Mutations in a minibinder against an Algoriphagus lipocalin-like protein

The starting design, a 75-residue minibinder, lay against a lipocalin-like protein from Algoriphagus, making contact through its second and third helices and a loop. All structures and binding outcomes here were computed, and none was measured.

Target: MIKRLCFALCVLILLGCSKKLSSNQVIGNWWSIEVDSTYSELYVNEHEWVVNHESYGPIKYEYILTNDSLFISDSRKGRMRNWEVVHNSKSTLVIRSNKEERKLYRLRLSPTYFEVIDDSLAFENFEEEFIRRYLDKSKKIEKCF

Starting design: MIKYYIVKYKYFKFLKKYGITEKEYREYLRLNPLSEENKGIVKTKNGLVDLGEDDIELYHLHREYLKYKYLKKQQ

This is the structural model for those sequences.
């Protein structure tokens, strides 16, 4: 019995490690300012890439991360967009395509998008807090310029 | 604020054009953030409503409504 449990645990650990290596560097909550000075938040778990833009959102995309190659589904157009992860730290994620580079800043959220999506009232409150964060960031950007 | 009332009017007029309550539209946004199969198809008490090309415009009006509603609460 003990030998079978140890074997099963070893197998599970190996499978878990492989999955973590393929997905862990982009998982989290992020915010960014686009080239047109618009505010976005991104909520990324193991399978979903959710974009919440100041004008429209949240919008769910599927994604695949293989090493540093990031493939994000453009489900509205039926195409995959190809990115490369060029920098990843505790506070910052930088991704690059052939057309643009995006710098994402880590965002602490409690609750998160994925924690509230199944509760109508919690989701409403989340979106109101999104508006607050968006407006706070917009004011700071205008002051710098 | 005058902008709040203008945006509120535009948003609710747009919903009325399609026979969608604001509650039904908020539920649509929560349940269907983006799906090729259900894109712009809103479930209402009177059946399914297809927003068609207006899906994005109504999305935008909803965001503007939330923005000015928040700004009004701060004043």
């Amino acid at each position: 019995m003990i030998k079978r449990l140890c074997f099963a645990l070893c197998v599970l650990i190996l499978l878990g490690c492989s999955k973590k290596l393929s997905s862990n560097q982009v998982i989290g909550n992020w915010w960014s300012i686009e080239v047109d000075s618009t505010y976005s938040e991104l909520y990324v778990n193991e399978h979903e890439w959710v974009v919440n833009h100041e004008s429209y959102g949240p919008i769910k995309y599927e994604y695949i991360l293989t090493n540093d190659s990031l493939f994000i589904s453009d489900s509205r157009k039926g195409r995959m967009r190809n990115w490369e992860v060029v920098h990843n730290s505790k506070s910052t994620l930088v991704i690059r395509s052939n057309k643009e580079e995006r710098k994402l800043y880590r965002l602490r959220l409690s609750p998160t998008y994925f924690e509230v999506i199944d509760d109508s009232l919690a989701f409403e409150n989340f979106e109101e807090e999104f508006i607050r964060r968006y407006l706070d960031k917009s004011k700071k950007i205008e002051k710098c310029f | 604020m005058i902008k709040y009332y203008i945006v509120k009017y535009k948003y609710f007029k747009f919903l009325k054009k399609y026979g969608i309550t604001e509650k039904e539209y908020r539920e649509y946004l929560r349940l269907n953030p983006l799906s090729e199969e259900n894109k712009g198809i809103v479930k209402t008490k009177n059946g399914l409503v297809d927003l068609g090309e207006d899906d994005i415009e109504l999305y935008h009006l909803h965001r503007e409504y939330l923005k000015y509603k928040y700004l009004k609460k701060q004043q």

The binder's second helix met the target's helical surface from Ile117 to Glu124, and the following loop lay beside the target's Pro58 to Lys60, Ser75 and Arg76. The third helix ran from the target's Tyr56 to Leu135, with binder Arg63 reaching Asn52 and Glu127 and binder Tyr70 resting against Ile131, Arg132 and Leu135. Each design was made from the running best, initially this one, and compared with it.

R26Q replaced a second-helix arginine that formed a salt bridge with the target's Glu124. The mutation was predicted to be tolerated but was not kept. Gln26 only grazed Glu124, suggesting that the charge pair was dispensable.

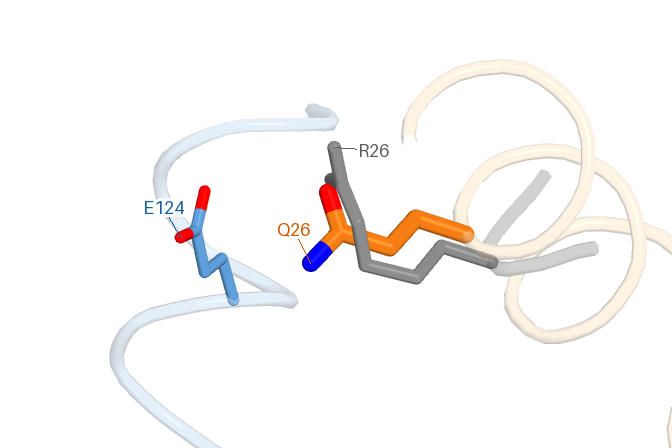
R26Q near the target's Glu124, with the old side chain gray, the new one orange and target residues blue. In every panel, a dashed line is a polar contact in that particular model; the text counts only contacts that most of the models share.

R30T+D55Q+Y59P altered both contacting helices. Arg30 had hydrogen-bonded to the target's Ser120 and Ile117 backbone, Tyr59 had lain against its Tyr56 and Gly57 and bonded to the Pro58 backbone, and Asp55 had no lasting contact. This design was predicted to bind worse. Thr30 retained packing without the hydrogen bonds, and Pro59 hardly reached the target. Lost bonds or a proline distorting the helix could have been responsible.

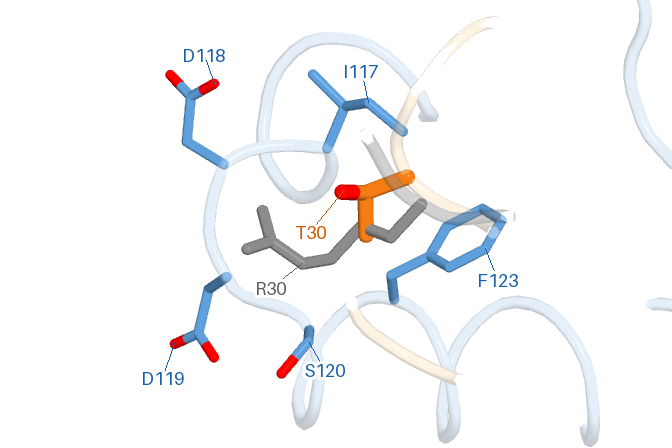
R30T with the target's Ile117, Ser120 and Phe123.

H60S shortened a third-helix histidine that just brushed the target's Ser55. Predicted binding was essentially unchanged, and the starting design remained the running best. Serine made the same faint contact, so the ring probably contributed little.

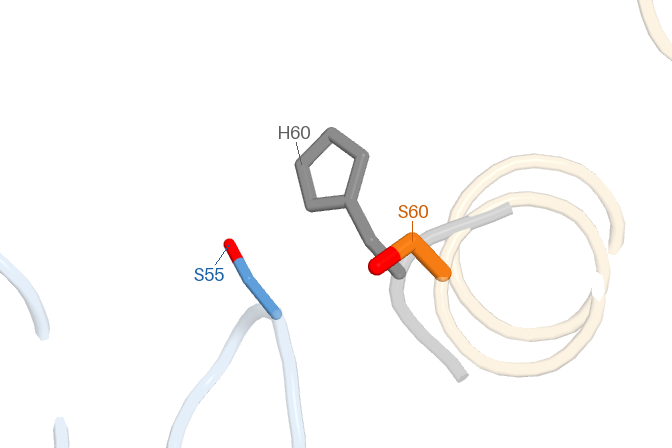
H60S beside the target's Ser55.

L34R changed a loop leucine that leaned against the target's Ile59. The result was a predicted gain, and it became the running best. Arg34 kept that contact, bonded to the target's Tyr56 backbone, and paired its own backbone with those of Pro58 and Lys60. Binder His62 also gained a bond to the target's Glu127, while Arg63 lost its salt bridge there. Closer fastening of the loop to the target's strand may explain the gain.

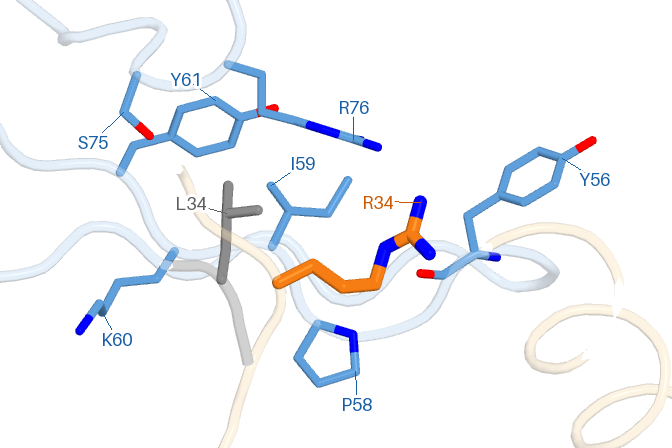
L34R with the target's Tyr56, Pro58, Ile59 and Lys60.

R34L+K43I+H60S reversed that mutation at the target's strand, replaced the noncontacting Lys43, and again shortened His60 beside the target's Ser55. The combination was predicted to be damaging. Leu34 touched the target's Lys60 but lacked the backbone pairing, and Ile43 made no contact. Since H60S alone had been tolerated, the reversal was a plausible cause, though it was not isolated.

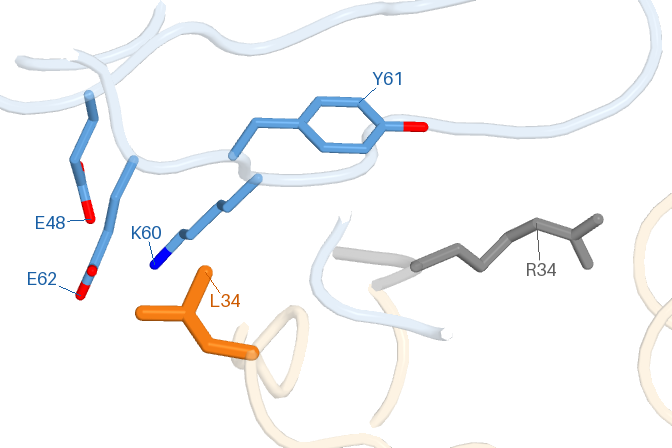
R34L near the target's Lys60 and Glu62, with the old binder superimposed on the new pose.

R30Y+I56L+Y59Q changed Arg30, bonded to the target's Ile117 and Ser120, along with Ile56, against the target's Tyr56, and Tyr59, spread across its Ser55 to Pro58. A large predicted loss followed. Tyr30 touched Ser120 and Phe123 without hydrogen bonding, Leu56 preserved its contact, and Gln59 made only glancing ones. Arg34 also lost its bonds to the strand. A rigid ring at position 30 may have fitted poorly where arginine could bend toward a backbone oxygen.

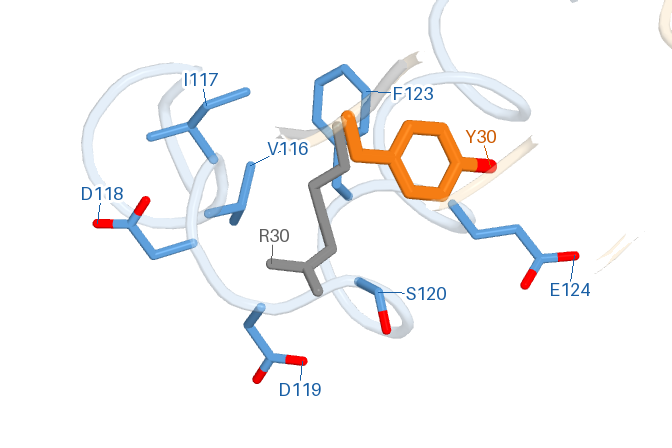
R30Y with the target's Ile117, Ser120 and Phe123.

S35D+E36L+Y59Q replaced loop residues Ser35 and Glu36, which touched the target's Lys60 and Ser75 respectively, and again removed the Tyr59 ring from its Ser55 to Pro58. This design was predicted to bind better, and all three mutations were carried forward. Gln59 lay against the target's Tyr56 and bonded to the Gly57 backbone, while Asp35 made no lasting contact and Leu36 only slight ones. Arg34 moved from the strand to a salt bridge with the target's Glu48, and Arg63 regained Glu127. No single mutation could be credited, but tyrosine at 59 was evidently replaceable.

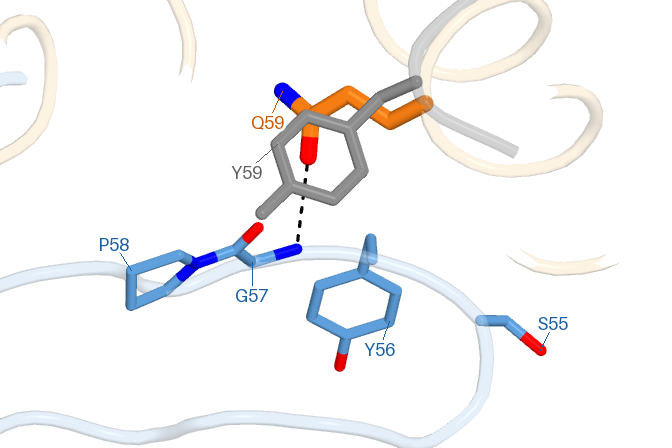
Y59Q beside the target's Ser55, Tyr56, Gly57 and Pro58.

L36E restored glutamate where leucine had skimmed the target's Glu62, Ser75 and Arg76. It was predicted to be neutral, and Leu36 stayed. Glu36 formed a salt bridge with the target's Lys60 but also approached its Glu62, so attraction and repulsion may have cancelled. Leucine here was therefore unlikely to account for the preceding gain.

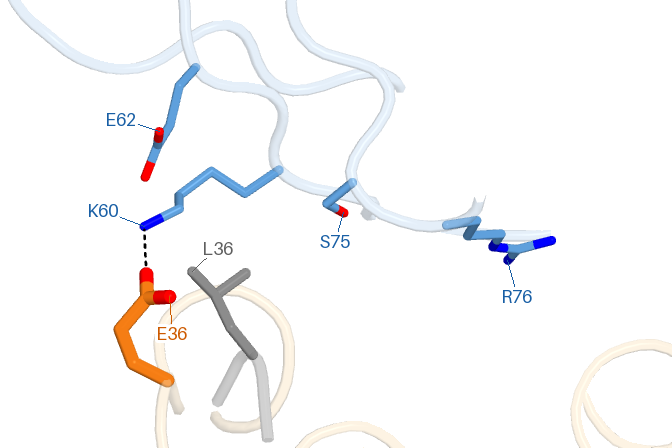
L36E among the target's Lys60, Glu62, Ser75 and Arg76.

D35Q+R63H+K67Q changed the noncontacting Asp35 and two third-helix residues. Arg63 had bonded to the target's Asn52 and nearby backbone, touched Phe130 and paired with Glu127, while Lys67 had lain along its Tyr134 and Leu135. The design was predicted to bind far worse. His63 made backbone bonds but no longer reached Asn52, Glu127 or Phe130; Gln67 shifted from Leu135 to Ile131, and Gln35 touched nothing consistently. Histidine, shorter and mostly uncharged, probably could not bridge the target's strand and helix, although the other mutations may have contributed.

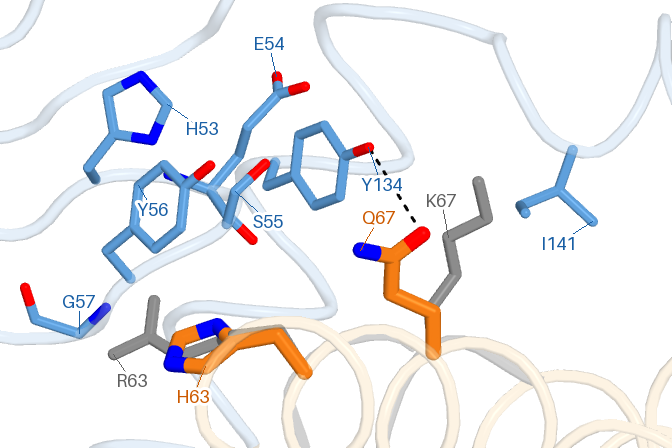
R63H and K67Q with the target's His53 to Gly57 and Tyr134.

L29D+N32D+R34L affected Leu29, in light contact with the target's Gly57, Pro58 and Phe123; Asn32, in a backbone hydrogen bond with its Arg76; and Arg34, against its Glu48 and Ile117. These mutations were predicted to be severely damaging. Asp32 lost contact, Leu34 moved to the target's Lys60, and Arg30 lost its Ser120 bond and Ile117 packing. Asp29 placed a charge beside nonpolar groups, which may have been costly, but the effects could not be separated.

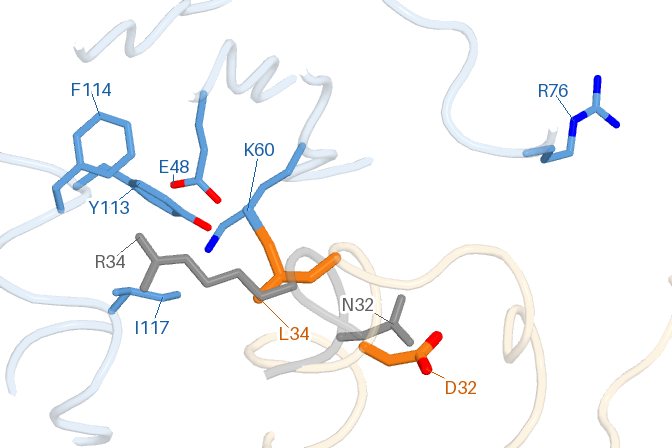
R34L and N32D near the target's Glu48, Lys60, Arg76 and Ile117.

K67F put an aromatic ring where lysine had rested on the target's Tyr134 and Leu135. It produced a predicted loss. Phe67 touched the same residues, but binder Glu27 and Arg30 lost their bonds to the target's Ser120, and Arg34 lost Glu48. The local contacts did not explain the result; a bulkier side chain may have shifted the binder.

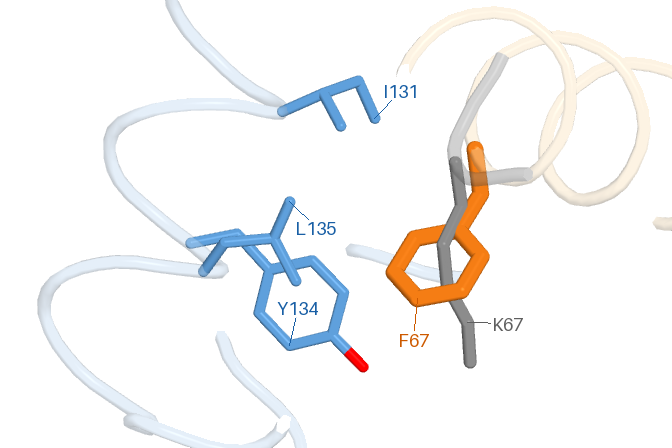
K67F beside the target's Ile131, Tyr134 and Leu135.

R30Q+L66Y+K67V replaced Arg30 at the target's Ile117, Ser120 and Phe123, Leu66 against its Ile131, and Lys67 along its Tyr134 and Leu135. The predicted loss was large. Gln30 preserved arginine's hydrogen bonds, but Tyr66 scarcely met Ile131, and Val67 touched Ile131 and Tyr134 without reaching Leu135. Poorer packing of the third helix was one possible cause, as was losing the length and charge of Arg30.

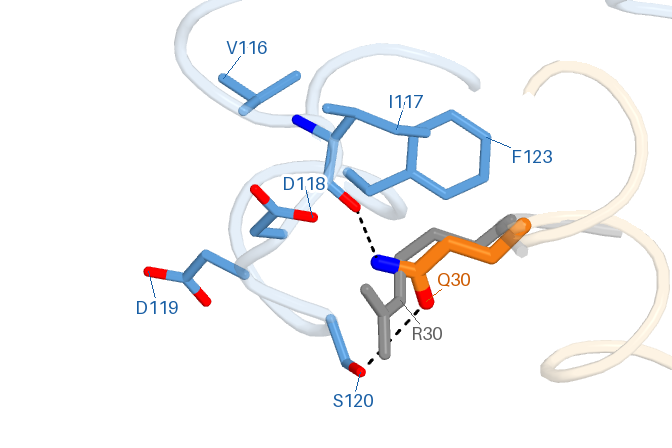
R30Q with the target's Ile117, Ser120 and Phe123.

L36F enlarged the loop leucine that lightly touched the target's Glu62, Ser75 and Arg76. The design was predicted to bind worse. Phe36 settled against Arg76, while Arg34 lost the target's Glu48 and Gln59 lost its Tyr56 and Gly57 contacts. Accommodating the ring may have cost more elsewhere than it earned locally.

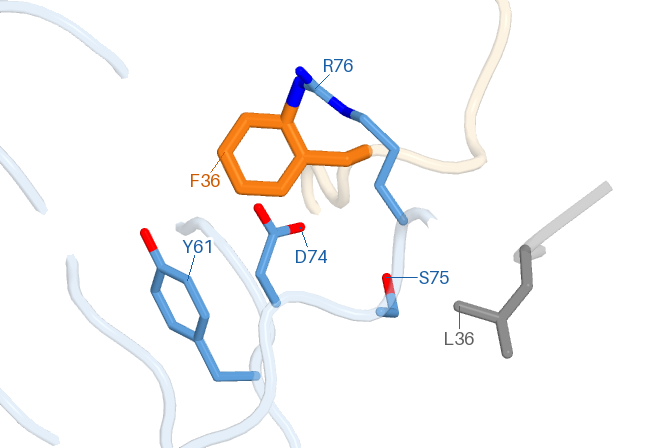
L36F near the target's Ser75 and Arg76, with the old binder superimposed on the new pose.

E27K+R34L+Q59R changed Glu27, bonded to the target's Ser120; Arg34, at its Glu48 and Ile117; and Gln59, at its Tyr56 and Gly57. The set was predicted to be advantageous and became the running best. Lys27 had no lasting contact and Arg59 only marginal ones, but Leu34 now touched the target's Ile59 and paired backbones with Pro58 and Lys60. Binder Pro33 and Asp35 also closed onto that lysine, Asp35 forming a salt bridge. Leucine had lacked this pairing in earlier designs, so the gain may have reflected the seating of the whole loop more than any one side chain.

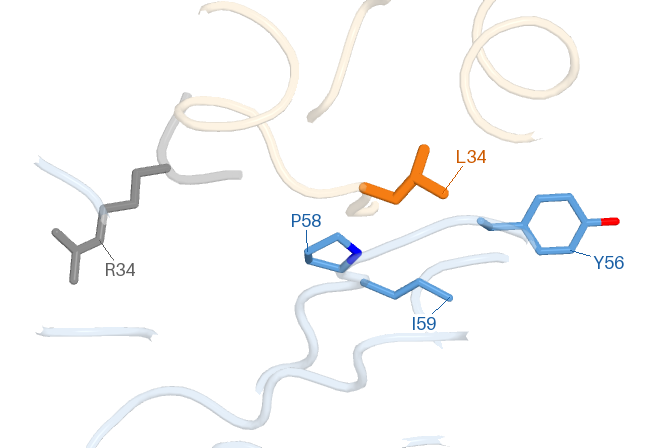
R34L with the target's Tyr56, Pro58 and Ile59, with the old binder superimposed on the new pose.

R26E+D35G+R59Q replaced Arg26 and Asp35, salt-bridge partners of the target's Glu124 and Lys60, and Arg59, which grazed its Ser55 and Tyr56. Predicted binding was much worse. Glu26 lost contact, Gly35 made a backbone bond to the target's Ser75 instead, and Gln59 bonded to the Tyr56 backbone. Neutral glutamine at 26 had been tolerated, but an acid might be repelled by Glu124, and glycine might loosen the loop.

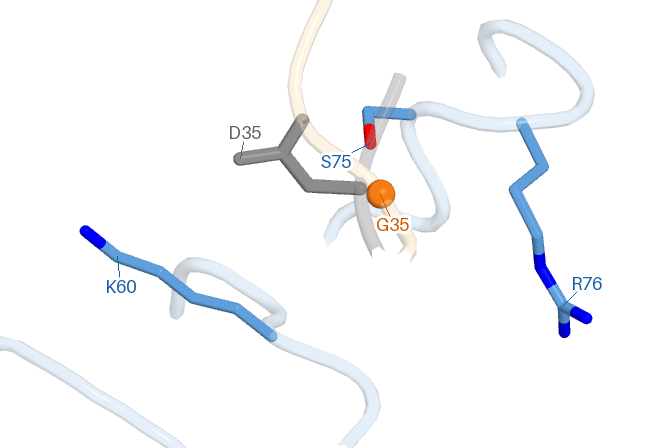
D35G near the target's Lys60, Ser75 and Arg76.

D35W on its own replaced the aspartate paired with the target's Lys60. It was predicted to be tolerated, with no advantage, and Asp35 stayed. Trp35 lay against the same lysine, suggesting that packing could stand in for the salt bridge.

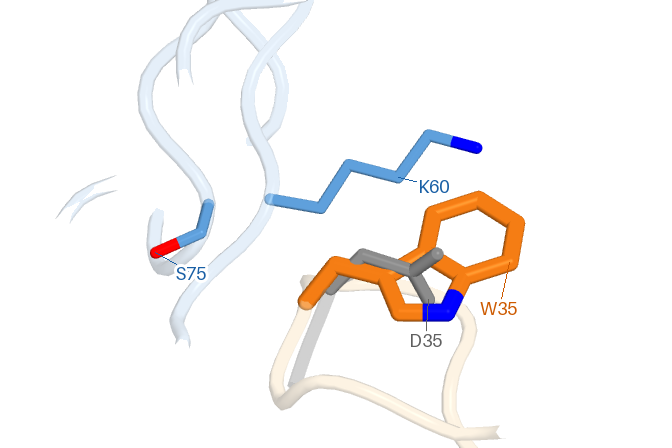
D35W beside the target's Lys60 and Ser75.

L66I exchanged the third-helix leucine against the target's Ile131 for its isomer. Predicted binding held about level, so the running best stood. Ile66 kept the contact and binder Lys67 also reached Ile131, consistent with either aliphatic shape suiting this nonpolar patch.

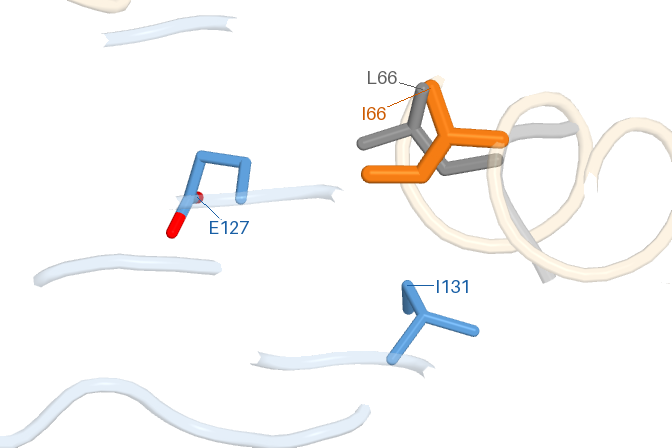
L66I with the target's Glu127 and Ile131.

The overall best design carried E27K+S35D+E36L+Y59R, with position 34 back at its original leucine. It had a confidently modelled interface and was predicted to bind far better than the start.

Final design: MIKYYIVKYKYFKFLKKYGITEKEYRKYLRLNPLDLENKGIVKTKNGLVDLGEDDIELRHLHREYLKYKYLKKQQ

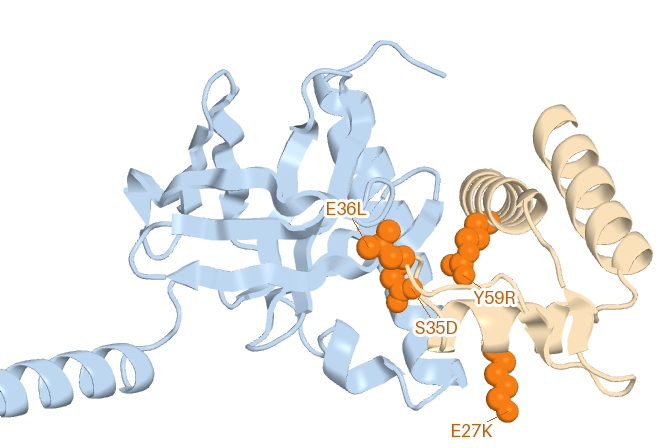
The final complex, with the target pale blue, the binder pale orange and side chains that differ from the start as orange spheres.

The predictions favored a binder loop seated along the target's Pro58 to Lys60, with backbone pairing at position 34, although one gain came without it. Arginine or leucine could serve there, depending on the other residues. Binder position 35 accepted aspartate or tryptophan against the target's Lys60, and position 36 accepted leucine or glutamate. On the third helix, the predictions favored a long, positive Arg63 spanning the target's Asn52 and Glu127, leucine or isoleucine at 66 against its Ile131, and a flexible Lys67 along its Tyr134 and Leu135. Binder Tyr70 and Leu71 also covered this helix but were never varied. Arg30, at the target's Ile117 and Phe123, appeared worth keeping, though it and Arg63 were only replaced in combinations. Binder positions 26, 59 and 60 allowed some variation.

The clearest things to avoid were phenylalanine at binder positions 36 and 67, each a predicted loss on its own. Acids at 26 or 29, glycine at 35, proline at 59 and tyrosine at 66 were suspect, but appeared only alongside other mutations.